Scientist: The target is the large ribosomal subunit protein uL22c from Ochrophyta, and the binder is a nanobody, numbered sequentially along its chain.

Target: MTKLMKTVSASSKYIRISPNKINVIIMKIRGKSYKEALQILKYLPQRAGAIVWQTLYSAVSNAIHNYNFQKENLIIQEAYVNQGPILKRMRPRARGRGFAIEKKISHLTIRVCEI

Starting design: QVQLVESGGALVQPGGSLRLSCAASGFTFGDFISRWYRQAPGKEREWVAGIVSAGGLKSYEDSVEGRFTISRDDARNTVYLQMNSLKPEDTAVYYCTKVESKRGAEESEEYWGQGTQVTVSS

Backbone model:
Amino acid sequence: MTKLMKTVSASSKYIRISPNKINVIIMKIRGKSYKEALQILKYLPQRAGAIVWQTLYSAVSNAIHNYNFQKENLIIQEAYVNQGPILKRMRPRARGRGFAIEKKISHLTIRVCEI
Amino acid sequence: QVQLVESGGALVQPGGSLRLSCAASGFTFGDFISRWYRQAPGKEREWVAGIVSAGGLKSYEDSVEGRFTISRDDARNTVYLQMNSLKPEDTAVYYCTKVESKRGAEESEEYWGQGTQVTVSS
């Protein structure tokens, strides 16, 4: 018999950071408690670390506020990044026409549950 | 097709011990969390204990902490609940649950066993 489990998620969309950079970070926090995840993110001061922290904070805040989950019991059940649209930018480089640079866009989702 | 089978429920006297087992099969991706719940007659189901498969983080409901121990044997795909110092208020049907480890899934499903009866006489 199967029942839907109570989980709480948050997403950050249109992140101007590549999915690979974000994925390296979220792989480290998947399956960790909220407390452990904060310690891991503390040592990642880059833009990607801050966005992951912000998304995690949103999910946890929703869990506490809307569902009365206990912060001490929260674990990161799932964290994943999907590729969004590729942005193409022109940068002058050499003579002739401008030279396109592709920028990948990410959509990050973090889901938490109680243990 | 995921199946969970609890066993080990029995009638015991107060202060006694039991070990419940939860044998699992049919997971495609492995499990993420295993939990024990219980339901006493006429009451709502309540969470008792949980264990995260990766790293083995454990947590317990306050009234059982120090008396109950959740553990897992990955080789046998089995989760245990060791119950010591049993009290009449521990009388309930005990259910084992598991959450499958899926990446990218939008919905999370918790699989439930059929339950095993624990009765503490007094």

How does it sit?

Colleague: All structures and binding changes here are computed, with no measurement to confirm them. The binder's CDR3 and the framework just after it run along the target's N-terminal strand, making backbone hydrogen bonds. CDR1, CDR2 and framework Trp47 cover a patch around target Ile75 and Ile115.

Scientist: Taking that as the working design, how do V99Y and Y111T alter the interaction?

Colleague: It is predicted to be greatly diminished. Binder Val99 rests on target Met5, and binder Tyr111 on target Thr2, but the variant cannot be placed reliably. Tyrosine may be too bulky beside Met5, though either replacement could be responsible.

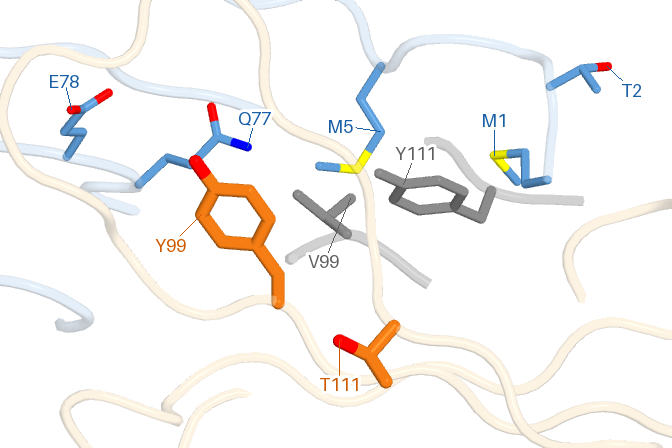
V99Y and Y111T, with old side chains gray, new ones orange, and target residues including Thr2 and Met5 blue. Dashes in these pictures mark polar contacts in a single prediction; only those that persist from model to model count as bonds in the text.

Scientist: Does Y111M give better affinity than the working design has?

Colleague: No, predicted affinity is about equal, so tyrosine stays. Methionine only grazes target Met1 and Thr2, while binder Ser101 gains a hydrogen bond to target Glu78 and binder Arg103 settles against target Tyr80. The ring's packing seems dispensable, or those gains offset its loss.

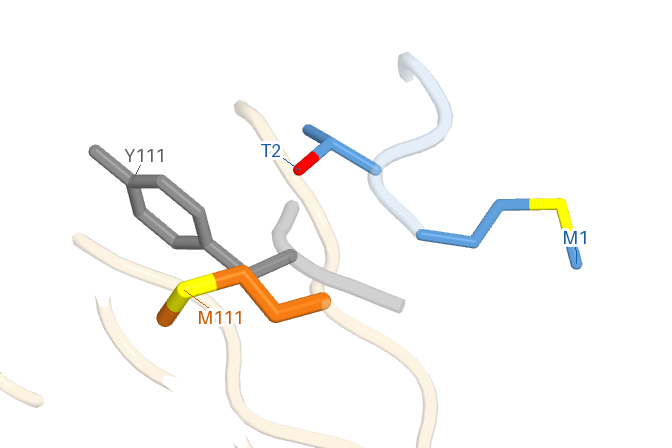
Y111M beside target Met1 and Thr2.

Scientist: Would F32Y with G104S make the binder better?

Colleague: Probably not; the prediction looks far worse. Binder Phe32 lies against target Ile75, Gln77 and Cys113, and binder Gly104 skims target Glu78 and Tyr80. The variant has no dependable pose. Burying a hydroxyl or losing glycine's flexibility could each be costly.

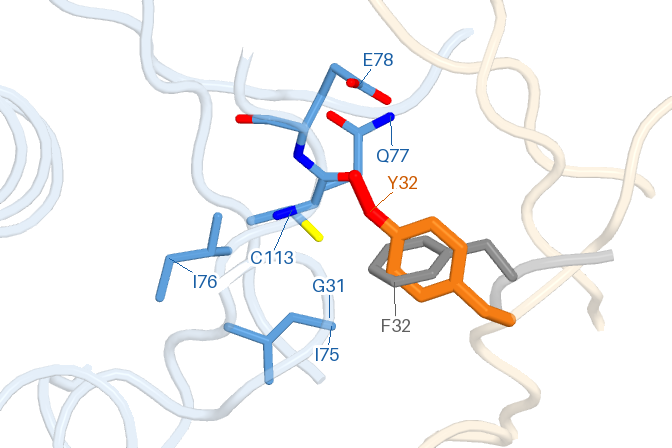
F32Y among target residues including Ile75, Gln77 and Cys113.

Scientist: Would the binder bind better or worse after G50N?

Colleague: Much worse, by prediction. Binder Gly50 lightly touches target Ile115, and with asparagine no convincing complex emerges. Binder Trp47, Val52 and Ser59 surround that isoleucine, so glycine probably leaves it the room it needs.

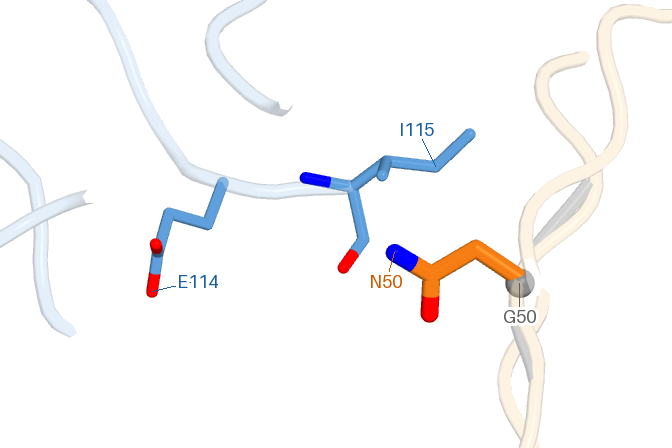
G50N laid onto the earlier design's pose, beside target Glu114 and Ile115.

Scientist: Is R103K with A105G expected to enhance or reduce affinity?

Colleague: It is expected to do neither, and the working design stands. Binder Arg103 sits near the like charge of target Arg30, whereas lysine just brushes target Glu78. Binder position 105 loses its backbone hydrogen bond to target Arg111, which may cancel any relief from repulsion.

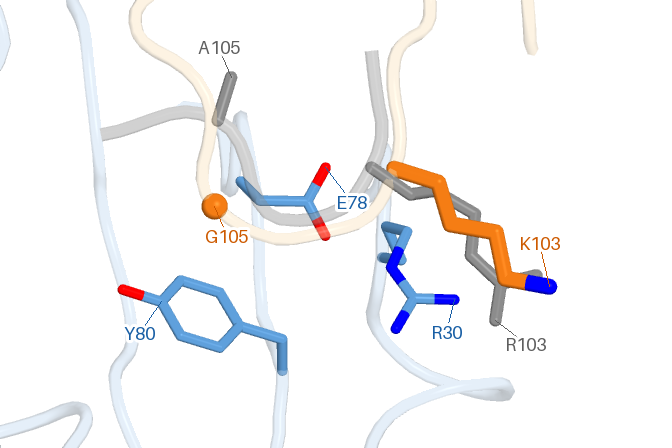
R103K and A105G with target Arg30, Glu78 and Tyr80.

Scientist: What do K58F and E110R do to the interaction?

Colleague: They sharply diminish it in the prediction. Binder Lys58 hardly meets target Ile115, while binder Glu110 pairs backbones with target Lys3. The variant's placement is uncertain. Arginine might repel that target lysine, but its effect cannot be separated from phenylalanine's.

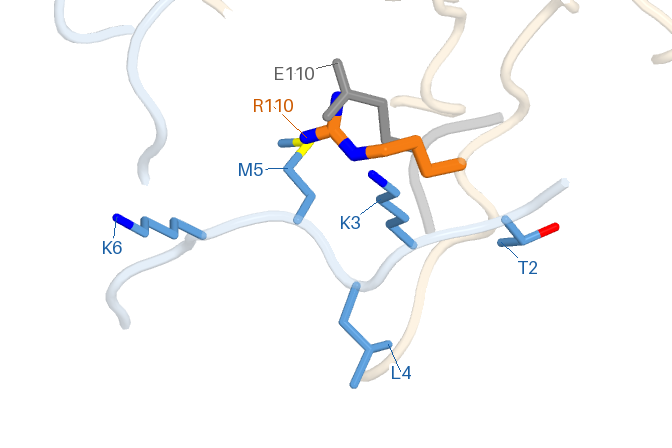
E110R laid onto the earlier design's pose, along target Thr2 to Lys6.

Scientist: Do L57Y and E106D give better affinity?

Colleague: Yes, better predicted affinity, and this becomes the working design. Binder Leu57 rests on target Ile115 alone, while the larger tyrosine also reaches target Ser33, Glu36 and Ile75. Binder Glu106 has a backbone hydrogen bond to target Arg111; the shorter aspartate forms a salt bridge with it and pairs backbones with target Thr7.

The backbones of binder Gly104 and Ala105 also gain bonds to target Glu78 and Thr7 respectively, though binder Ser108 loses its packing against target Met5. Either replacement, or both, could supply the benefit.

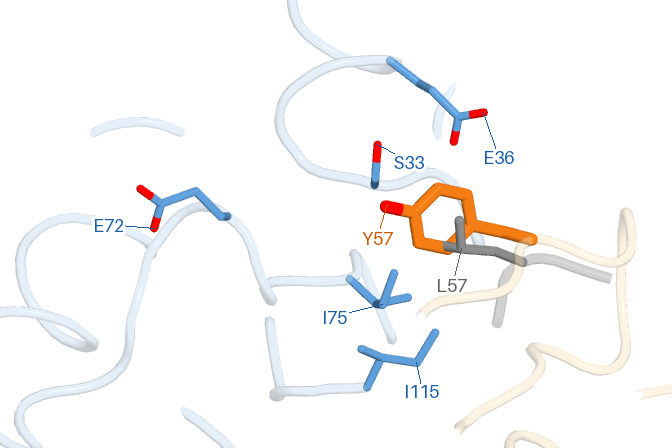
L57Y with target Ser33, Glu36, Glu72, Ile75 and Ile115.

Scientist: Would I51Y and K102Y improve it?

Colleague: Probably not; it is predicted to be worse. Both positions have only faint target contact before and after. However, binder Phe32 leaves target Ile75, Gln77 and Cys113. Binder Ile33 takes over some of that packing, apparently without making up for it.

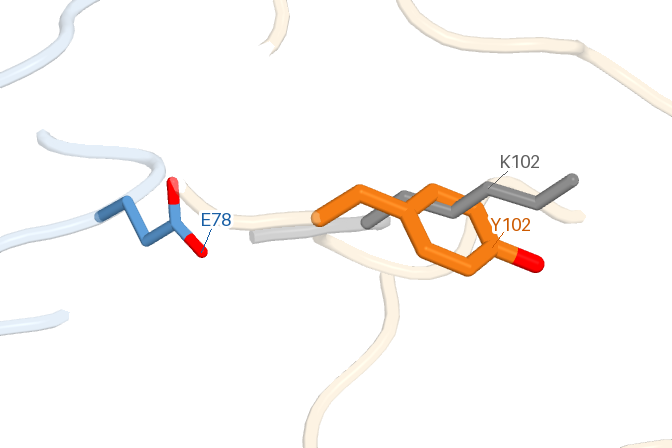
K102Y beside target Glu78.

Scientist: Is binding better or worse after V52S?

Colleague: Far worse, as modelled. Binder Val52 nestles against target Gly31 and Ile75, which the smaller, polar serine scarcely reaches. Binder Phe32 loses its packing too, although other contacts form, including binder Ile33 against target Ile75. Valine probably helps hold this hydrophobic cluster together.

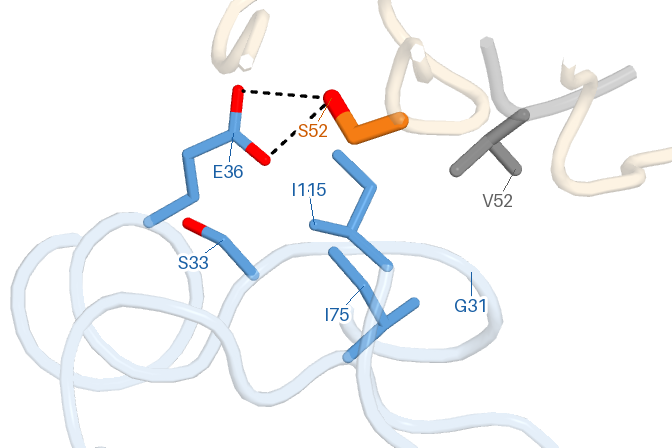
V52S near target residues including Gly31, Ile75 and Ile115.

Scientist: Should we expect I33L with S101L to raise or lower affinity?

Colleague: It is expected to raise it, and both enter the working design. Binder Ile33 only skims target Cys113 to Ile115 at this stage, whereas leucine fits against target Ile75 and Ile115. Binder Ser101 has no lasting contact, but Leu101 lies against target Gln77 and Glu78, whose side chains offer carbon surface below their polar tips. The combined packing seems to outweigh a lost hydrogen bond from binder Arg35 to the backbone of target Ile115.

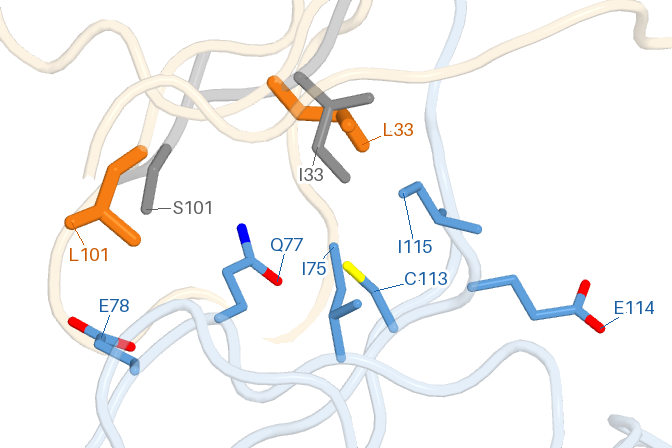
I33L and S101L with target residues including Ile75, Gln77, Glu78 and Ile115.

Scientist: How do I51L and E109Q change the interaction?

Colleague: The computed interaction is much diminished. Their own contacts don't explain it: binder position 51 still grazes target Ile115, and binder position 109 still rests on target Thr2. The damage may be indirect, as binder Leu33 leaves target Ile75, and binder Trp47 and Gly104 lose hydrogen bonds to target Ile115 and Arg111 respectively.

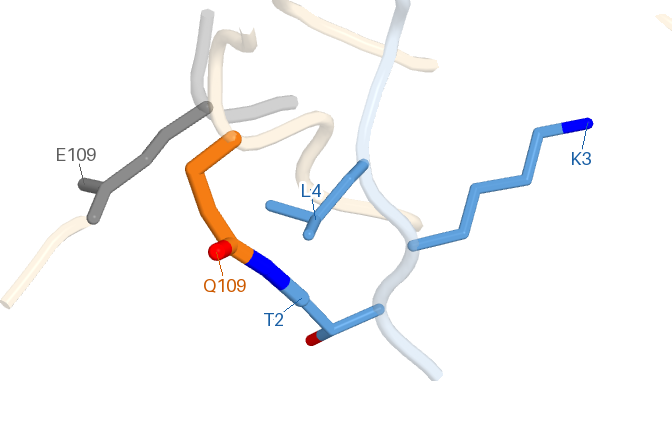
E109Q beside target Thr2, Lys3 and Leu4.

Scientist: Does G55S improve on the working design's affinity?

Colleague: Yes, predicted affinity is better, so it is carried forward. Binder Gly55 makes no consistent contact, while serine touches target Gly31 and hydrogen-bonds to its backbone. That small polar anchor on the target's loop probably explains the gain, even though binder Phe32 loses contact with target Cys113, and binder Tyr57 with target Glu36.

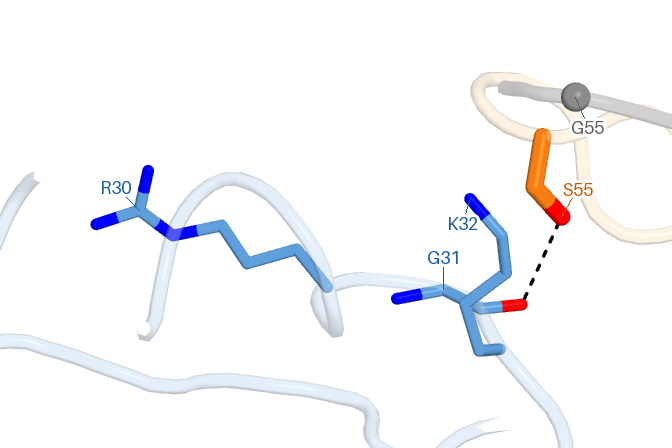
G55S beside target Arg30, Gly31 and Lys32.

Scientist: Would K102S make the binder better?

Colleague: Probably not; it looks far worse in the prediction. Binder Lys102 only brushes target Glu78, and serine makes similarly faint contact. Yet binder Phe32 comes away from target Ile75 and Gln77, and binder Val52 from target Ile75. Lysine may support the loop's shape or attract the glutamate from a distance, but direct contacts don't settle it.

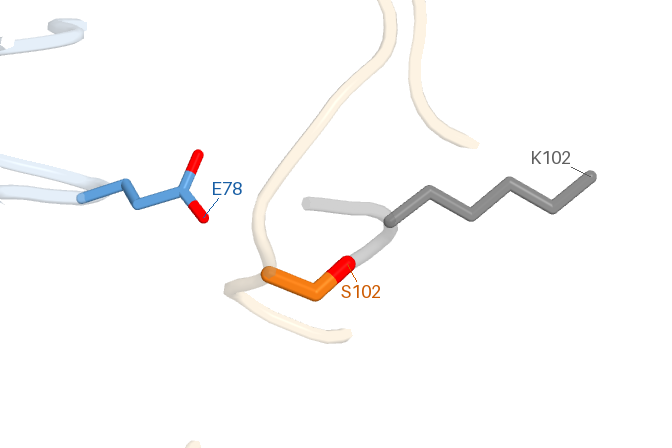
K102S near target Glu78, with the old binder laid onto the new pose.

Scientist: Would it bind better or worse with G104S and S108I?

Colleague: Much worse, the prediction says. The backbone of binder Gly104 hydrogen-bonds to target Glu78 and Arg111, and serine loses those bonds. Binder Ile108 keeps the backbone pairing with target Met5, but trades Ser108's hydrogen bond to target Gln77 for packing against it and target Thr7. Binder Phe32 and Ser55 also lose packing, suggesting a wider shift that either replacement could cause.

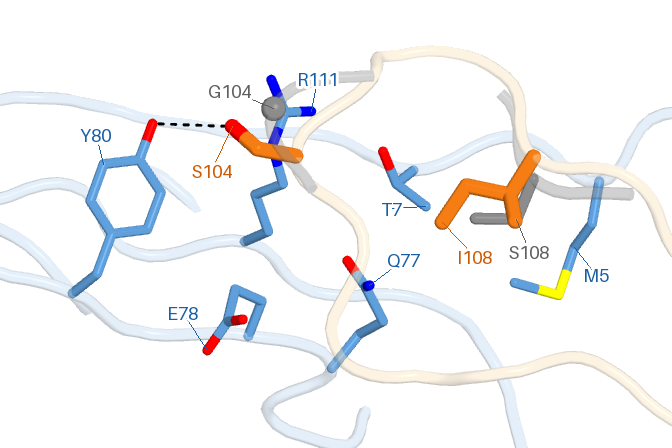
G104S and S108I with target residues including Met5, Gln77, Glu78 and Arg111.

Scientist: Is G104S paired with A54V expected to be enhancing or reducing?

Colleague: It is expected to reduce affinity greatly. Binder Ala54 has no stable contact, and valine hardly reaches target Arg30 and Gly31. Binder Ser104 bonds to target Tyr80 but again lacks glycine's backbone bonds, and binder Glu107 loses its salt bridge to target Lys6. This suggests the loop needs glycine, although the variant doesn't isolate it.

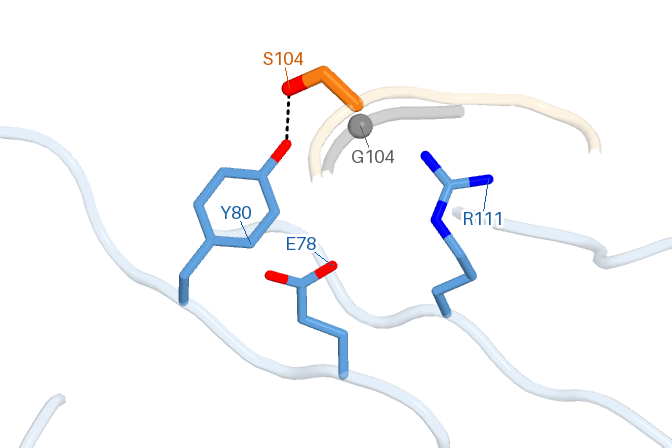
G104S with target Glu78, Tyr80 and Arg111.

Scientist: How do G50M and K102R affect the interaction?

Colleague: It is predicted to be severely diminished. Light contacts with target Ile115 and Glu78 give way to a variant with no trustworthy pose. Methionine may crowd Ile115, as suspected for asparagine, though the arginine could contribute despite keeping the positive charge.

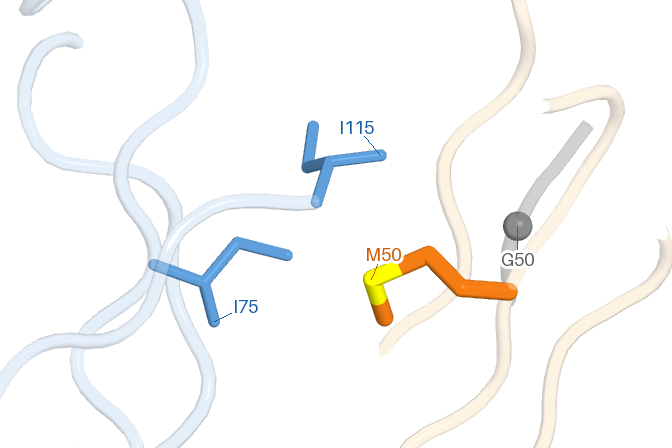
G50M beside target Ile75 and Ile115.

Scientist: Do S55F and D106E give better affinity?

Colleague: No, far poorer predicted affinity. Binder Phe55 lies against target Arg30 and Gly31 but cannot make serine's hydrogen bond. Binder Glu106 keeps its backbone bonds to target Thr7 yet loses the salt bridge to target Arg111, suggesting that length matters as well as charge. Both losses may count.

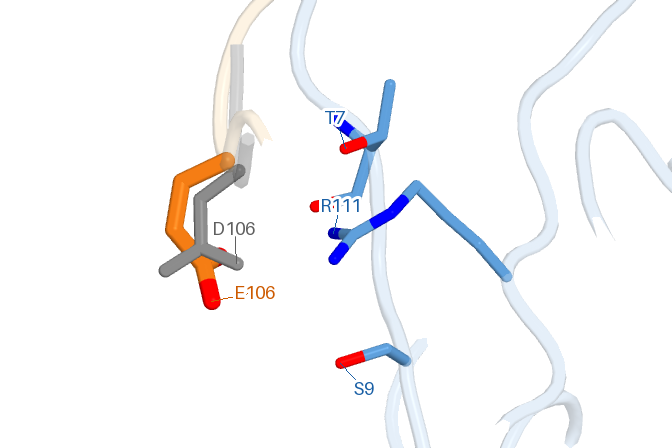
D106E with target Thr7, Ser9 and Arg111.

Scientist: Would L33Y with G104A be an improvement?

Colleague: Probably not; the modelled outcome is far worse. Binder Leu33 fits against target Ile75 and Ile115, and binder Gly104 bonds to target Glu78 and Arg111, but this variant finds no reliable placement. Tyrosine may overfill the patch, or alanine may restrict the loop.

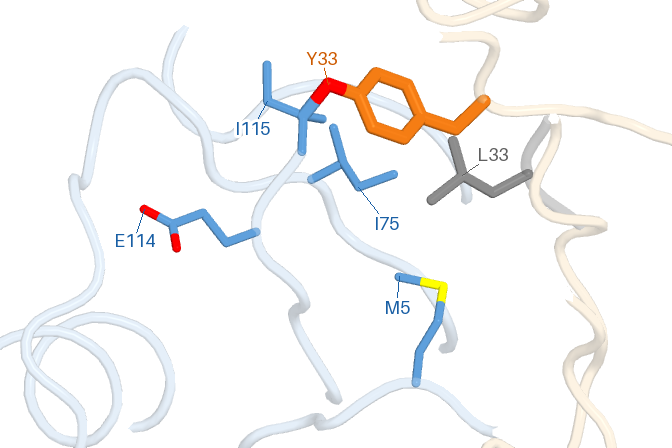
L33Y with target Met5, Ile75, Glu114 and Ile115.

Scientist: Which design is best overall?

Colleague: The one carrying I33L, G55S, L57Y, S101L and E106D. It is predicted to be far better than the start, with moderate confidence in its interface.

Final design: QVQLVESGGALVQPGGSLRLSCAASGFTFGDFLSRWYRQAPGKEREWVAGIVSASGYKSYEDSVEGRFTISRDDARNTVYLQMNSLKPEDTAVYYCTKVELKRGADESEEYWGQGTQVTVSS

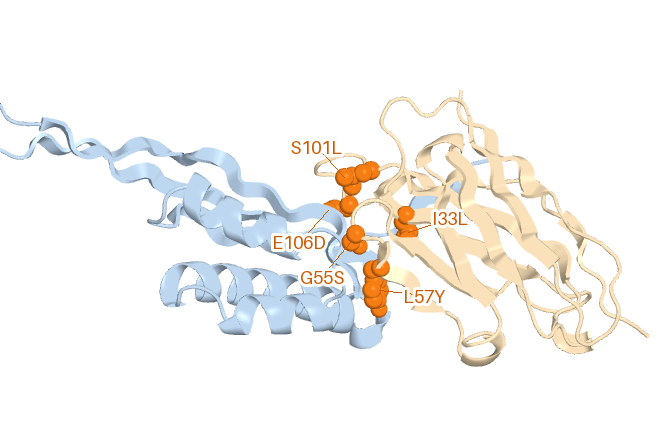
The whole final complex, with the target pale blue, the binder pale orange, and side chains that differ from the start as orange spheres.

Scientist: So what does this target want from a binder?

Colleague: The predictions favor close hydrophobic cover of target Ile75 and Ile115, with aromatic binder Phe32, Trp47 and Tyr57 and aliphatic Leu33 and Val52. At the edge, they favor a small hydrogen-bond donor, binder Ser55, against target Gly31.

They also favor backbone pairing along target Met1 to Thr7 through binder Asp106, Ser108, Glu110 and Trp112. Alongside it, the short acid Asp106 meets target Arg111, binder Glu107 meets target Lys6, and nonpolar binder Val99 and Leu101 cover target Met5 and Gln77.

They disfavor added bulk at binder Gly50 and serine in place of binder Val52 or Lys102. Replacing binder Gly104 or Ile51 also looks risky, though that evidence comes only from paired replacements. Above all, avoid treating a position as free to change just because it makes little contact with the target.